Designing a nanobody against a LytR/AlgR family response regulator

The target is a LytR/AlgR family response regulator transcription factor from uncultured Acetatifactor sp.

Target sequence: MIGAMLHIAIVDDEQTHRDILTKYIEEWRAREGLEVEVEAFTSSEAFYFAWCGQQCCDVLFLDIMMSGTDGISLAKRLREQGKKLNIIFTTGIADYMQEGYEVEAMHYLLKPLRKEKVWECLE

Starting nanobody, numbered sequentially along the chain: QVQLQESGGGLVQAGGSLRLSCTYSGQTYSIRNMGWFRQAPGKERETVATINRRGGSTQYADAVKGRFTISRDNAKDTVYLEMNSLKPEDTAVYYCASNVRRKRIDYHLNWGQGTQVTVSS

Here is the predicted structure of the unmutated complex.
């Protein structure tokens, strides 16, 4: 109800990636002393089903290369619905910069993820 | 574990109405939200409507806004989809689904068997 609760979501179909991102974000919130809720989703569909109401999460860490609906496609759908959330793509390759610009991505993170880079995105 | 059971599908004429039901059981505190998907022959599955576990927030696909209503009855552990002004384009298998937490914070979709809705012209 009150305060600056920050809602961070992670969409990645690989458990190890979700786990390490969650760990880095929880360490960041502990250092900053912020109230943060983190939710991880195993697919774009699970995320969309959870967050397609009137309100969306504040920050989305979004894997580009997933089976099913890929991360670029999810981001386009969210922007078409007028969602203004901050999107941070995660990817194993750097070739997606143009696509990220088209969906107004805030940042790109190359895998394997590094804590310092994740924290820079949250600043 | 969450189990889902749908009912209420059938054949109806265009302009008619149907009410789908989804009874849920098991570890229901693990549910973040519930709702309905549908899949027409030869098409991809699409989200139709969602409702959060606490009942305050609903969402609808554009194609069904104003015609479909999702609701829940906590006393009966049931989610409903009331479908009015049905069109032939609404013909599909309708699946109840829930976003369920597996471990601490990992959510995945859990599905029912589906119920056929057929709208004739």
């Amino acid at each position: 109800m009150i305060g600056a609760m920050l809602h961070i979501a992670i969409v990645d179909d690989e458990q190890t990636h979700r786990d390490i991102l969650t760990k880095y974000i929880e360490e960041w919130r502990a250092r900053e002393g912020l109230e943060v809720e983190v939710e991880a989703f195993t697919s774009s569909e699970a995320f969309y089903f959870a967050w397609c109401g009137q309100q969306c999460c504040d920050v989305l860490f979004l894997d580009i290369m997933m089976s099913g609906t890929d991360g670029i496609s999810l981001a386009k759908r969210l922007r078409e619905q007028g969602k203004k959330l901050n999107i941070i793509f995660t990817t194993g390759i750097a070739d997606y910069m143009q696509e990220g610009y088209e969906v107004e991505a805030m940042h790109y993170l190359l895998k394997p993820l590094r804590k310092e880079k994740v924290w820079e995105c949250l600043e | 574990q969450v189990q889902l059971q749908e009912s209420g599908g059938g054949l109806v004429q265009a302009g008619g109405s149907l009410r789908l039901s989804c009874t849920y059981s098991g570890q229901t505190y693990s549910i973040r939200n519930m709702g309905w998907f549908r899949q027409a022959p030869g098409k991809e599955r699409e989200t139709v409507a969602t409702i959060n576990r606490r009942g305050g927030s609903t969402q609808y696909a554009d194609a069904v806004k104003g015609r479909f209503t999702i609701s829940r009855d906590n006393a009966k552990d049931t989610v409903y989809l009331e479908m009015n002004s049905l069109k032939p384009e609404d013909t599909a298998v309708y699946y109840c689904a829930s976003n369920v937490r597996r471990k601490r914070i990992d959510y995945h979709l859990n599905w029912g068997q589906g119920t056929q809705v057929t709208v004739s012209s």

All structures and binding effects here are computed predictions, not measurements.

Is the binder change Asn99→Asp predicted to weaken binding relative to the starting design, our first reference?

Result: Yes, it is predicted to be weaker. Asn99, in the CDR3 loop, rests against target Ala46 and hydrogen bonds to its backbone. The Asp design cannot be placed reliably on the target, perhaps because a negative charge is costly to bury beside this helix.

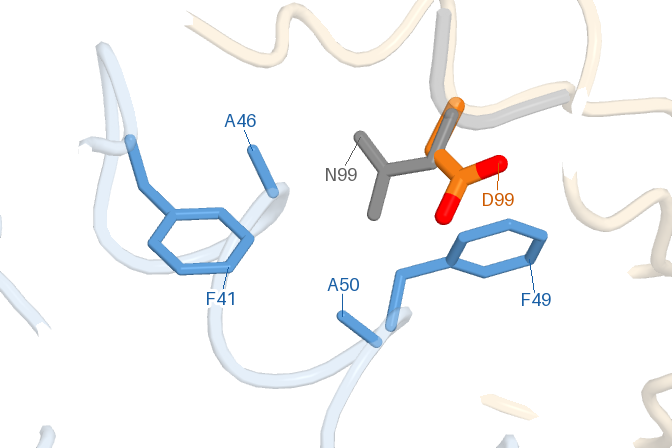
Asn99→Asp, with the old side chain gray, the new one orange, and target Phe41, Ala46, Phe49 and Ala50 blue. Dashes in these pictures mark polar contacts in a single prediction; the text goes by what most predictions agree on, which may be fewer bonds.

Can Asn33→Asp be regarded as beneficial for predicted binding?

Result: No, it is detrimental. Asn33 in CDR1 touches target Phe49 and hydrogen bonds to its backbone. Aspartate cannot donate a hydrogen bond to a backbone carbonyl, which may be why no dependable complex emerges.

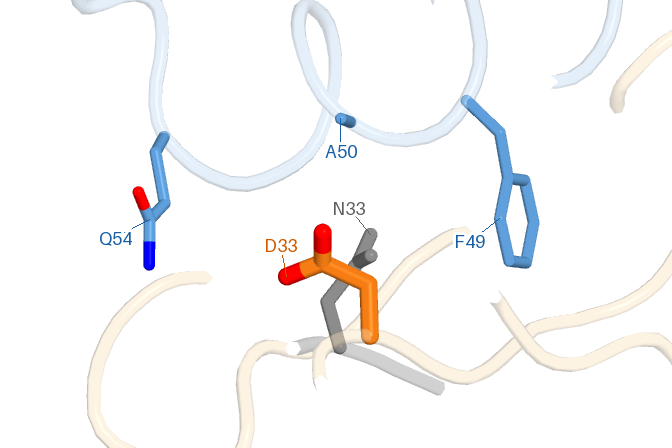
Asn33→Asp beside target Phe49, Ala50 and Gln54.

Does Leu109→Phe improve modelled binding?

Result: No, it is a regression. Leu109 in CDR3 nestles against target Glu45, Ala46 and Phe49. A rigid ring may fit that helical surface poorly, though the new design's placement is uncertain.

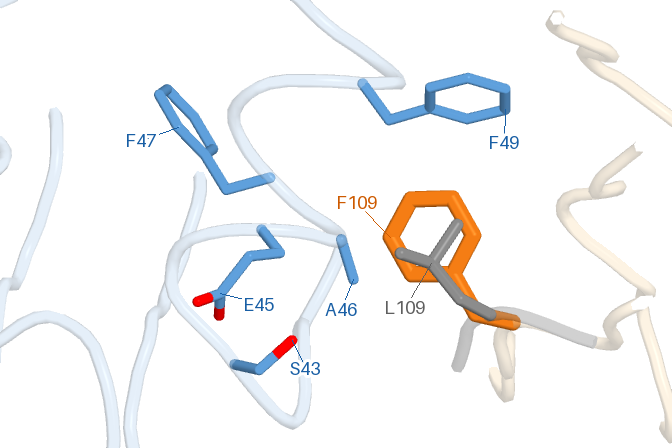
Leu109→Phe, overlaid on the reference pose, with target Glu45, Ala46 and Phe49.

Does Leu109→Val hurt or help predicted binding?

Result: It hurts. Valine is still hydrophobic but shorter, and may not reach the target helix as leucine does. The model is too unsure of the complex to confirm this.

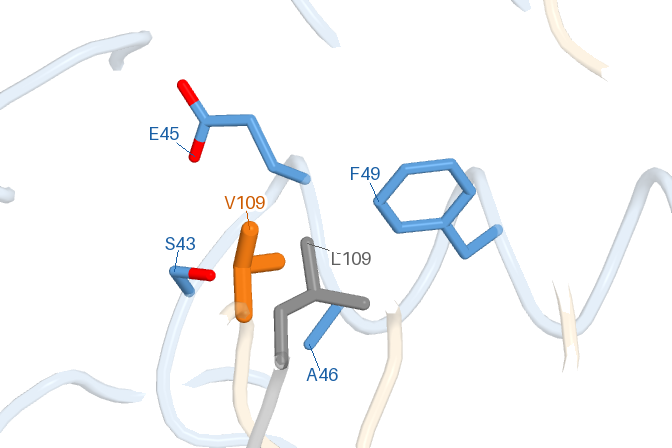
Leu109→Val near target Ser43, Glu45, Ala46 and Phe49.

Should we expect Leu109→Pro to make a weaker binder?

Result: Yes, the prediction is weaker. There is no trustworthy structure to inspect, but proline lacks leucine's reach and also constrains the backbone, and either could disturb the fit.

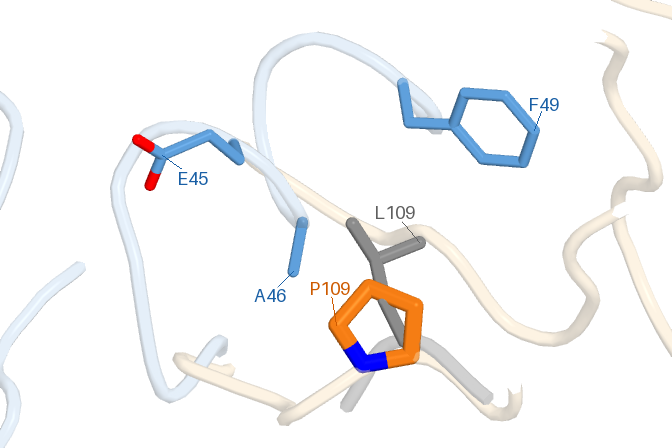
Leu109→Pro, overlaid on the reference pose, with target Glu45, Ala46 and Phe49.

Is Asn33→Trp beneficial in the model?

Result: No, it is detrimental. A bulky indole replaces the small amide that bonds to the backbone of target Phe49. The binding geometry becomes uncertain, possibly because the ring cannot bring a donor to the same spot.

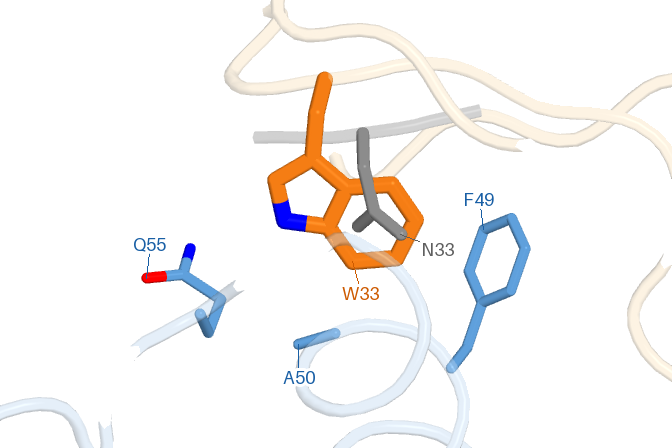
Asn33→Trp beside target Phe49, Ala50 and Gln55.

Does Arg32→Phe represent a predicted improvement?

Result: No, a regression. Arg32 in CDR1 forms a salt bridge with target Glu39, touches target Ala50 and bonds to its backbone. Phenylalanine can supply neither polar interaction, a plausible reason why this design finds no convincing position.

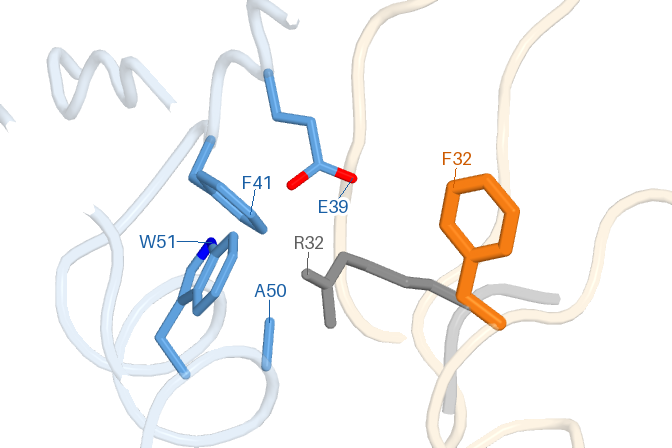
Arg32→Phe, overlaid on the reference pose, with target Glu39, Phe41, Ala50 and Trp51.

Does Leu109→Thr hurt or help computed binding?

Result: It hurts. Threonine is shorter and more polar than leucine, so it probably covers target Ala46 and Phe49 less well. Its own contacts are unresolved, and the starting design remains the reference.

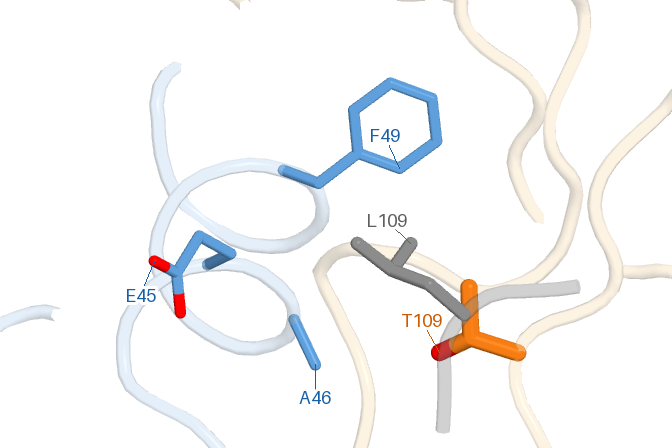
Leu109→Thr, overlaid on the reference pose, with target Glu45, Ala46 and Phe49.

Does His108→Asp make a weaker binder in the model?

Result: Not weaker; it is predicted to be stronger, in fact. His108 in CDR3 only grazes target Thr42, whereas Asp108 sits against it and forms a hydrogen bond. A compact carboxylate seems a better partner for that hydroxyl.

Elsewhere, binder Asn33 and Ser57 gain hydrogen bonds to the target backbone at Ala50 and Cys52, respectively, while binder Arg32 and Asn99 give up some packing. Asp108 joins the reference.

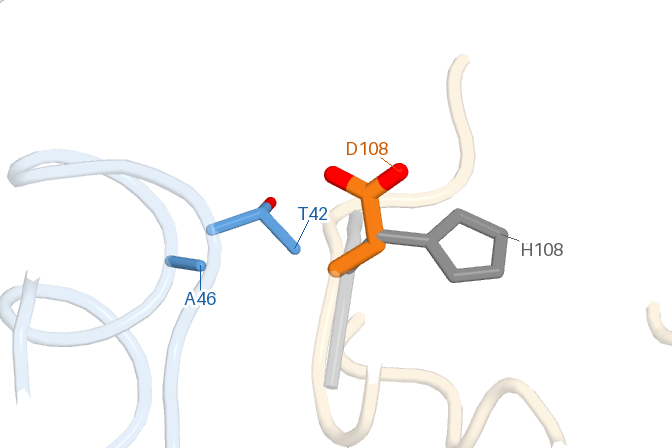
His108→Asp beside target Thr42 and Ala46.

Can Thr50→Phe be considered beneficial for modelled binding?

Result: No, it is strongly detrimental. Binder Thr50 in CDR2 lies against target Phe49 and Cys52. There may be no room for a large ring here, and the design yields no reliable complex.

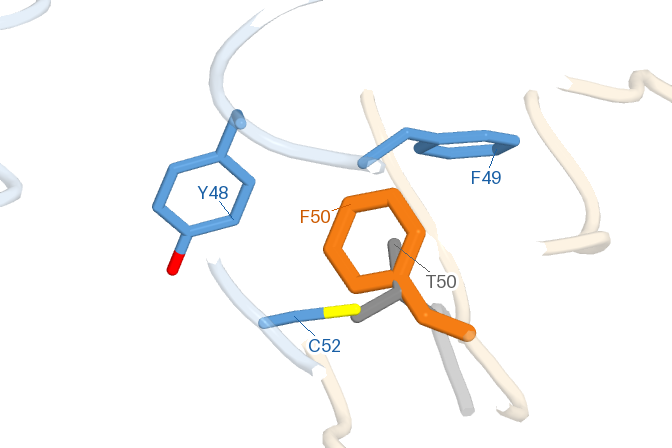
Thr50→Phe near target Tyr48, Phe49 and Cys52.

Does Gly35→Met + Ile51→Trp + Asp106→Ile improve predicted binding?

Result: No, it is a large regression. In the reference, binder Gly35 (CDR1) and Ile51 (CDR2) just brush target Phe49 and Cys52, respectively, while Asp106 (CDR3) forms a salt bridge with target Arg18. The changes add bulk and remove that charge together, and the resulting placement is doubtful, so none can be blamed alone.

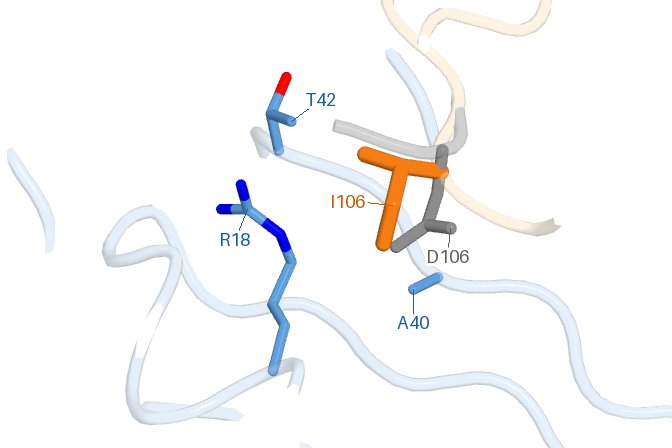
Asp106→Ile beside target Arg18, Ala40 and Thr42.

Does Asn99→Leu hurt or help in the prediction?

Result: It helps. In the current reference, Asn99 touches target Phe49 and bonds to the target backbone at Ala46 and Ala50. Leucine trades those bonds for nonpolar contact with all three residues. Set beside the earlier aspartate, this suggests that the patch prefers hydrophobic cover.

Binder Lys103 also gains a salt bridge with target Asp19, and binder Ile105 meets target Val38, while binder Gln59 leaves target Tyr48. Leu99 is carried forward with Asp108.

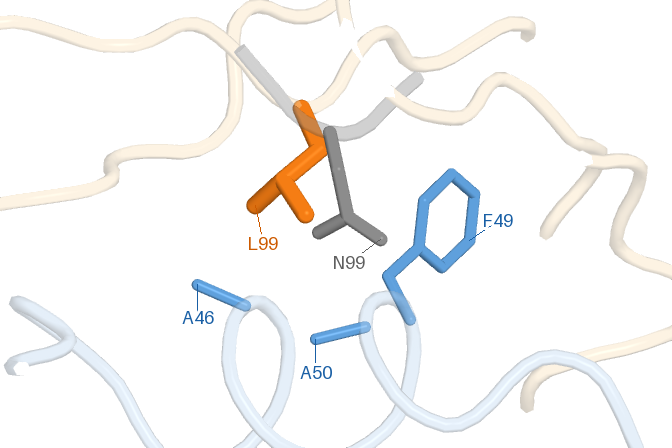
Asn99→Leu against target Ala46, Phe49 and Ala50.

On this updated reference, is Leu109→Phe predicted to weaken binding?

Result: Yes, the model makes it far weaker. Like leucine, the ring contacts target Glu45, Ala46 and Phe49. However, binder Phe37 loses contact with target Glu45, and binder Ala97 with target Phe49, so the extra bulk may be holding its neighbours away.

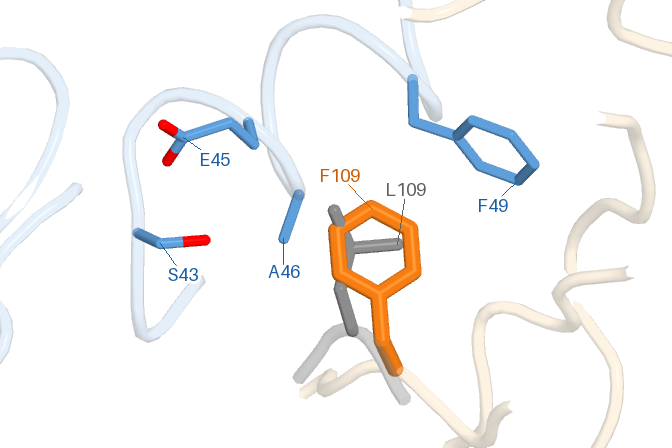
Leu109→Phe with target Ser43, Glu45, Ala46 and Phe49.

Is Asp106→Pro beneficial for computed engagement of the target?

Result: No, it is detrimental. Asp106 pairs with target Arg18, although it also lies near the like charge of target Asp19. Proline avoids that repulsion and touches target Arg18, Ala40 and Thr42, but forfeits the salt bridge. The bridge from binder Arg32 to target Glu39 disappears too, along with some packing elsewhere. The new contacts apparently do not repay these losses.

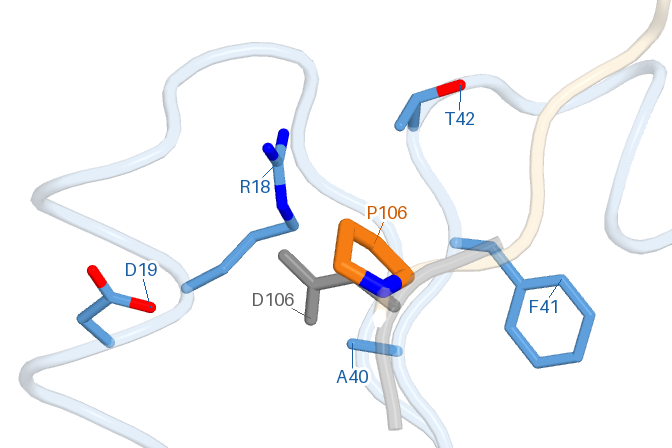
Asp106→Pro near target Arg18, Asp19, Ala40 and Thr42.

Is Thr58→Asp + Tyr107→Arg + Leu109→Phe a predicted improvement?

Result: No, a regression. Asp58 in CDR2 settles against target Cys52, which threonine only skims. Arg107 in CDR3 keeps tyrosine's backbone bonds and its contact with target Phe41, and swaps packing on target Glu39 for a salt bridge. Phe109 keeps leucine's partners, but binder framework residues Phe37 and Thr47 lose contacts with the target helix. Phe109 is a suspect because it hurts alone, while the separate effects of the other changes are unknown.

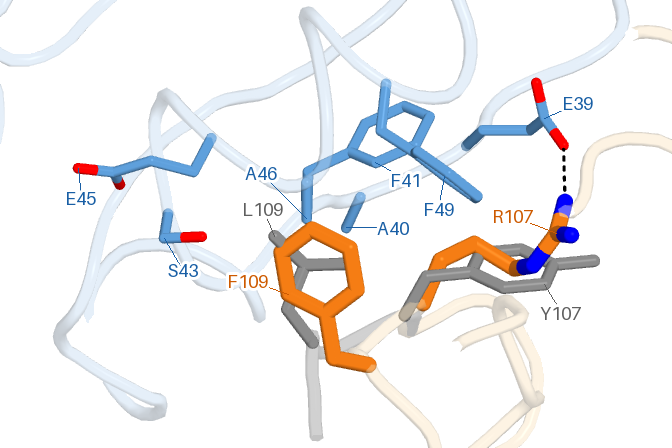
Tyr107→Arg + Leu109→Phe with target Glu39, Phe41, Glu45, Ala46 and Phe49.

Does Ala97→Phe hurt or help modelled binding?

Result: It hurts badly. At this CDR3 position, both side chains touch target Phe49. With the ring in place, binder Leu99 gains contact with target Phe41, but binder Asn33 loses its bond to target Ala50 and binder Phe37 parts from target Glu45. Crowding is a likely explanation.

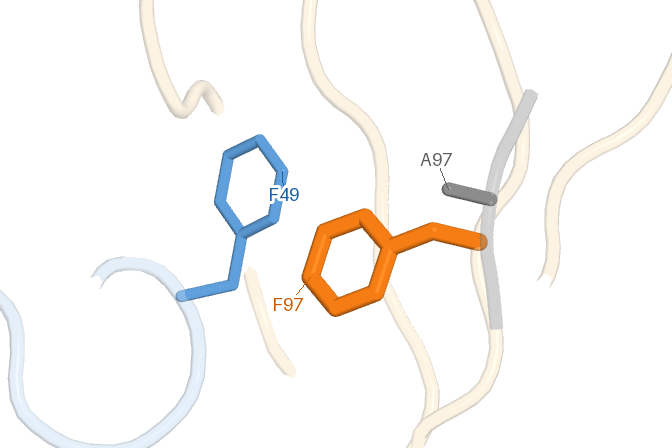
Ala97→Phe beside target Phe49.

Is Asn33→Lys + Thr50→Pro + Arg102→Ile expected to make a weaker binder?

Result: Not weaker; the prediction is far stronger. Lys33 preserves asparagine's bonds to the target backbone at Phe49 and Ala50, lies along target Phe49 and adds a hydrogen bond to target Gln54. A long, flexible donor may suit this site in a way that aspartate and tryptophan do not.

Pro50 keeps threonine's contact with target Phe49 but not with Cys52. Ile102 in CDR3 scarcely reaches target Arg18 and Thr42, where arginine has no consistent partner. Binder Phe37, Gln59 and Ala97 lose some packing. No change can be credited individually, and all three enter the reference.

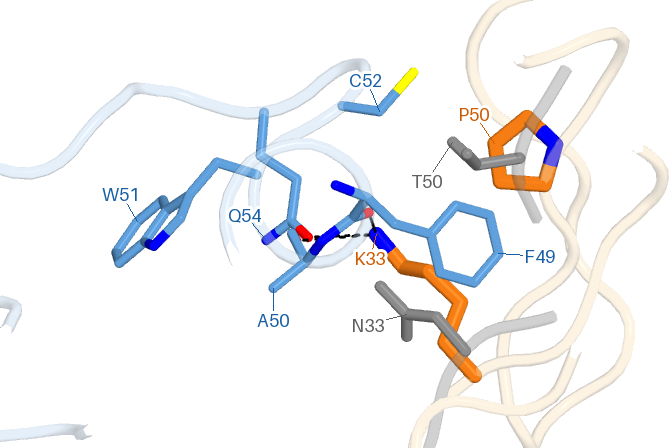
Asn33→Lys + Thr50→Pro with target Phe49, Ala50, Cys52 and Gln54.

Can Tyr107→Phe be regarded as beneficial for predicted binding?

Result: No, it is essentially inconsequential. Both rings rest on target Glu39 and Phe41, and the backbone bonds to target Ala40 and Thr42 persist. The hydroxyl appears dispensable, and the reference keeps Tyr107.

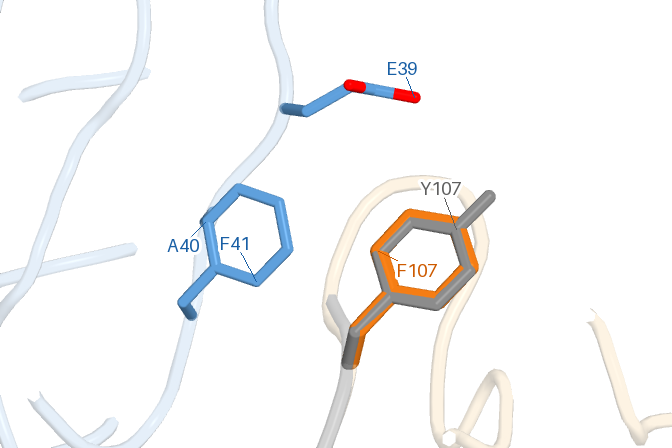
Tyr107→Phe beside target Glu39, Ala40 and Phe41.

The best design overall carries Asn33→Lys + Thr50→Pro + Asn99→Leu + Arg102→Ile + His108→Asp. It is predicted to bind far better than the start, and its interface is modelled with confidence.

Final sequence: QVQLQESGGGLVQAGGSLRLSCTYSGQTYSIRKMGWFRQAPGKERETVAPINRRGGSTQYADAVKGRFTISRDNAKDTVYLEMNSLKPEDTAVYYCASLVRIKRIDYDLNWGQGTQVTVSS

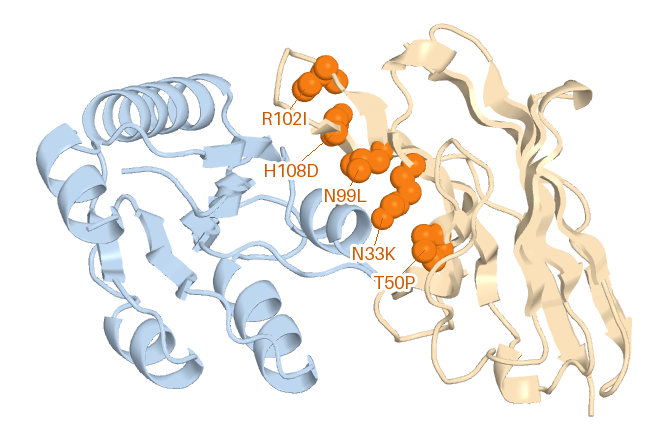
The final complex, with the target pale blue, the binder pale orange and the changed side chains as orange spheres.

The predictions favor a close, uncrowded fit around target Phe49 and its helix. Binder Leu99 and Leu109 provide medium-sized hydrophobic side chains, supported by Phe37, Thr47 and a compact residue at position 50. At binder position 33, a slender hydrogen bond donor suits the end of the helix, though Lys33 and Pro50 are supported only as part of a combined change.

Along the target's strand, the models favor backbone pairing through binder Ile105 and an aromatic residue at 107, followed by Asp108 bonding to target Thr42. Complementary charges surround this core: binder Arg32, Lys103, Arg104 and Asp106 pair with target Glu39, Asp19, Glu26 and Arg18, respectively.

The predictions disfavor aspartate at binder positions 33 and 99, large rings at 33, 50 and 97, and giving up the salt bridges at 32 and 106. At 109 they prefer leucine to phenylalanine, valine, proline and threonine alike.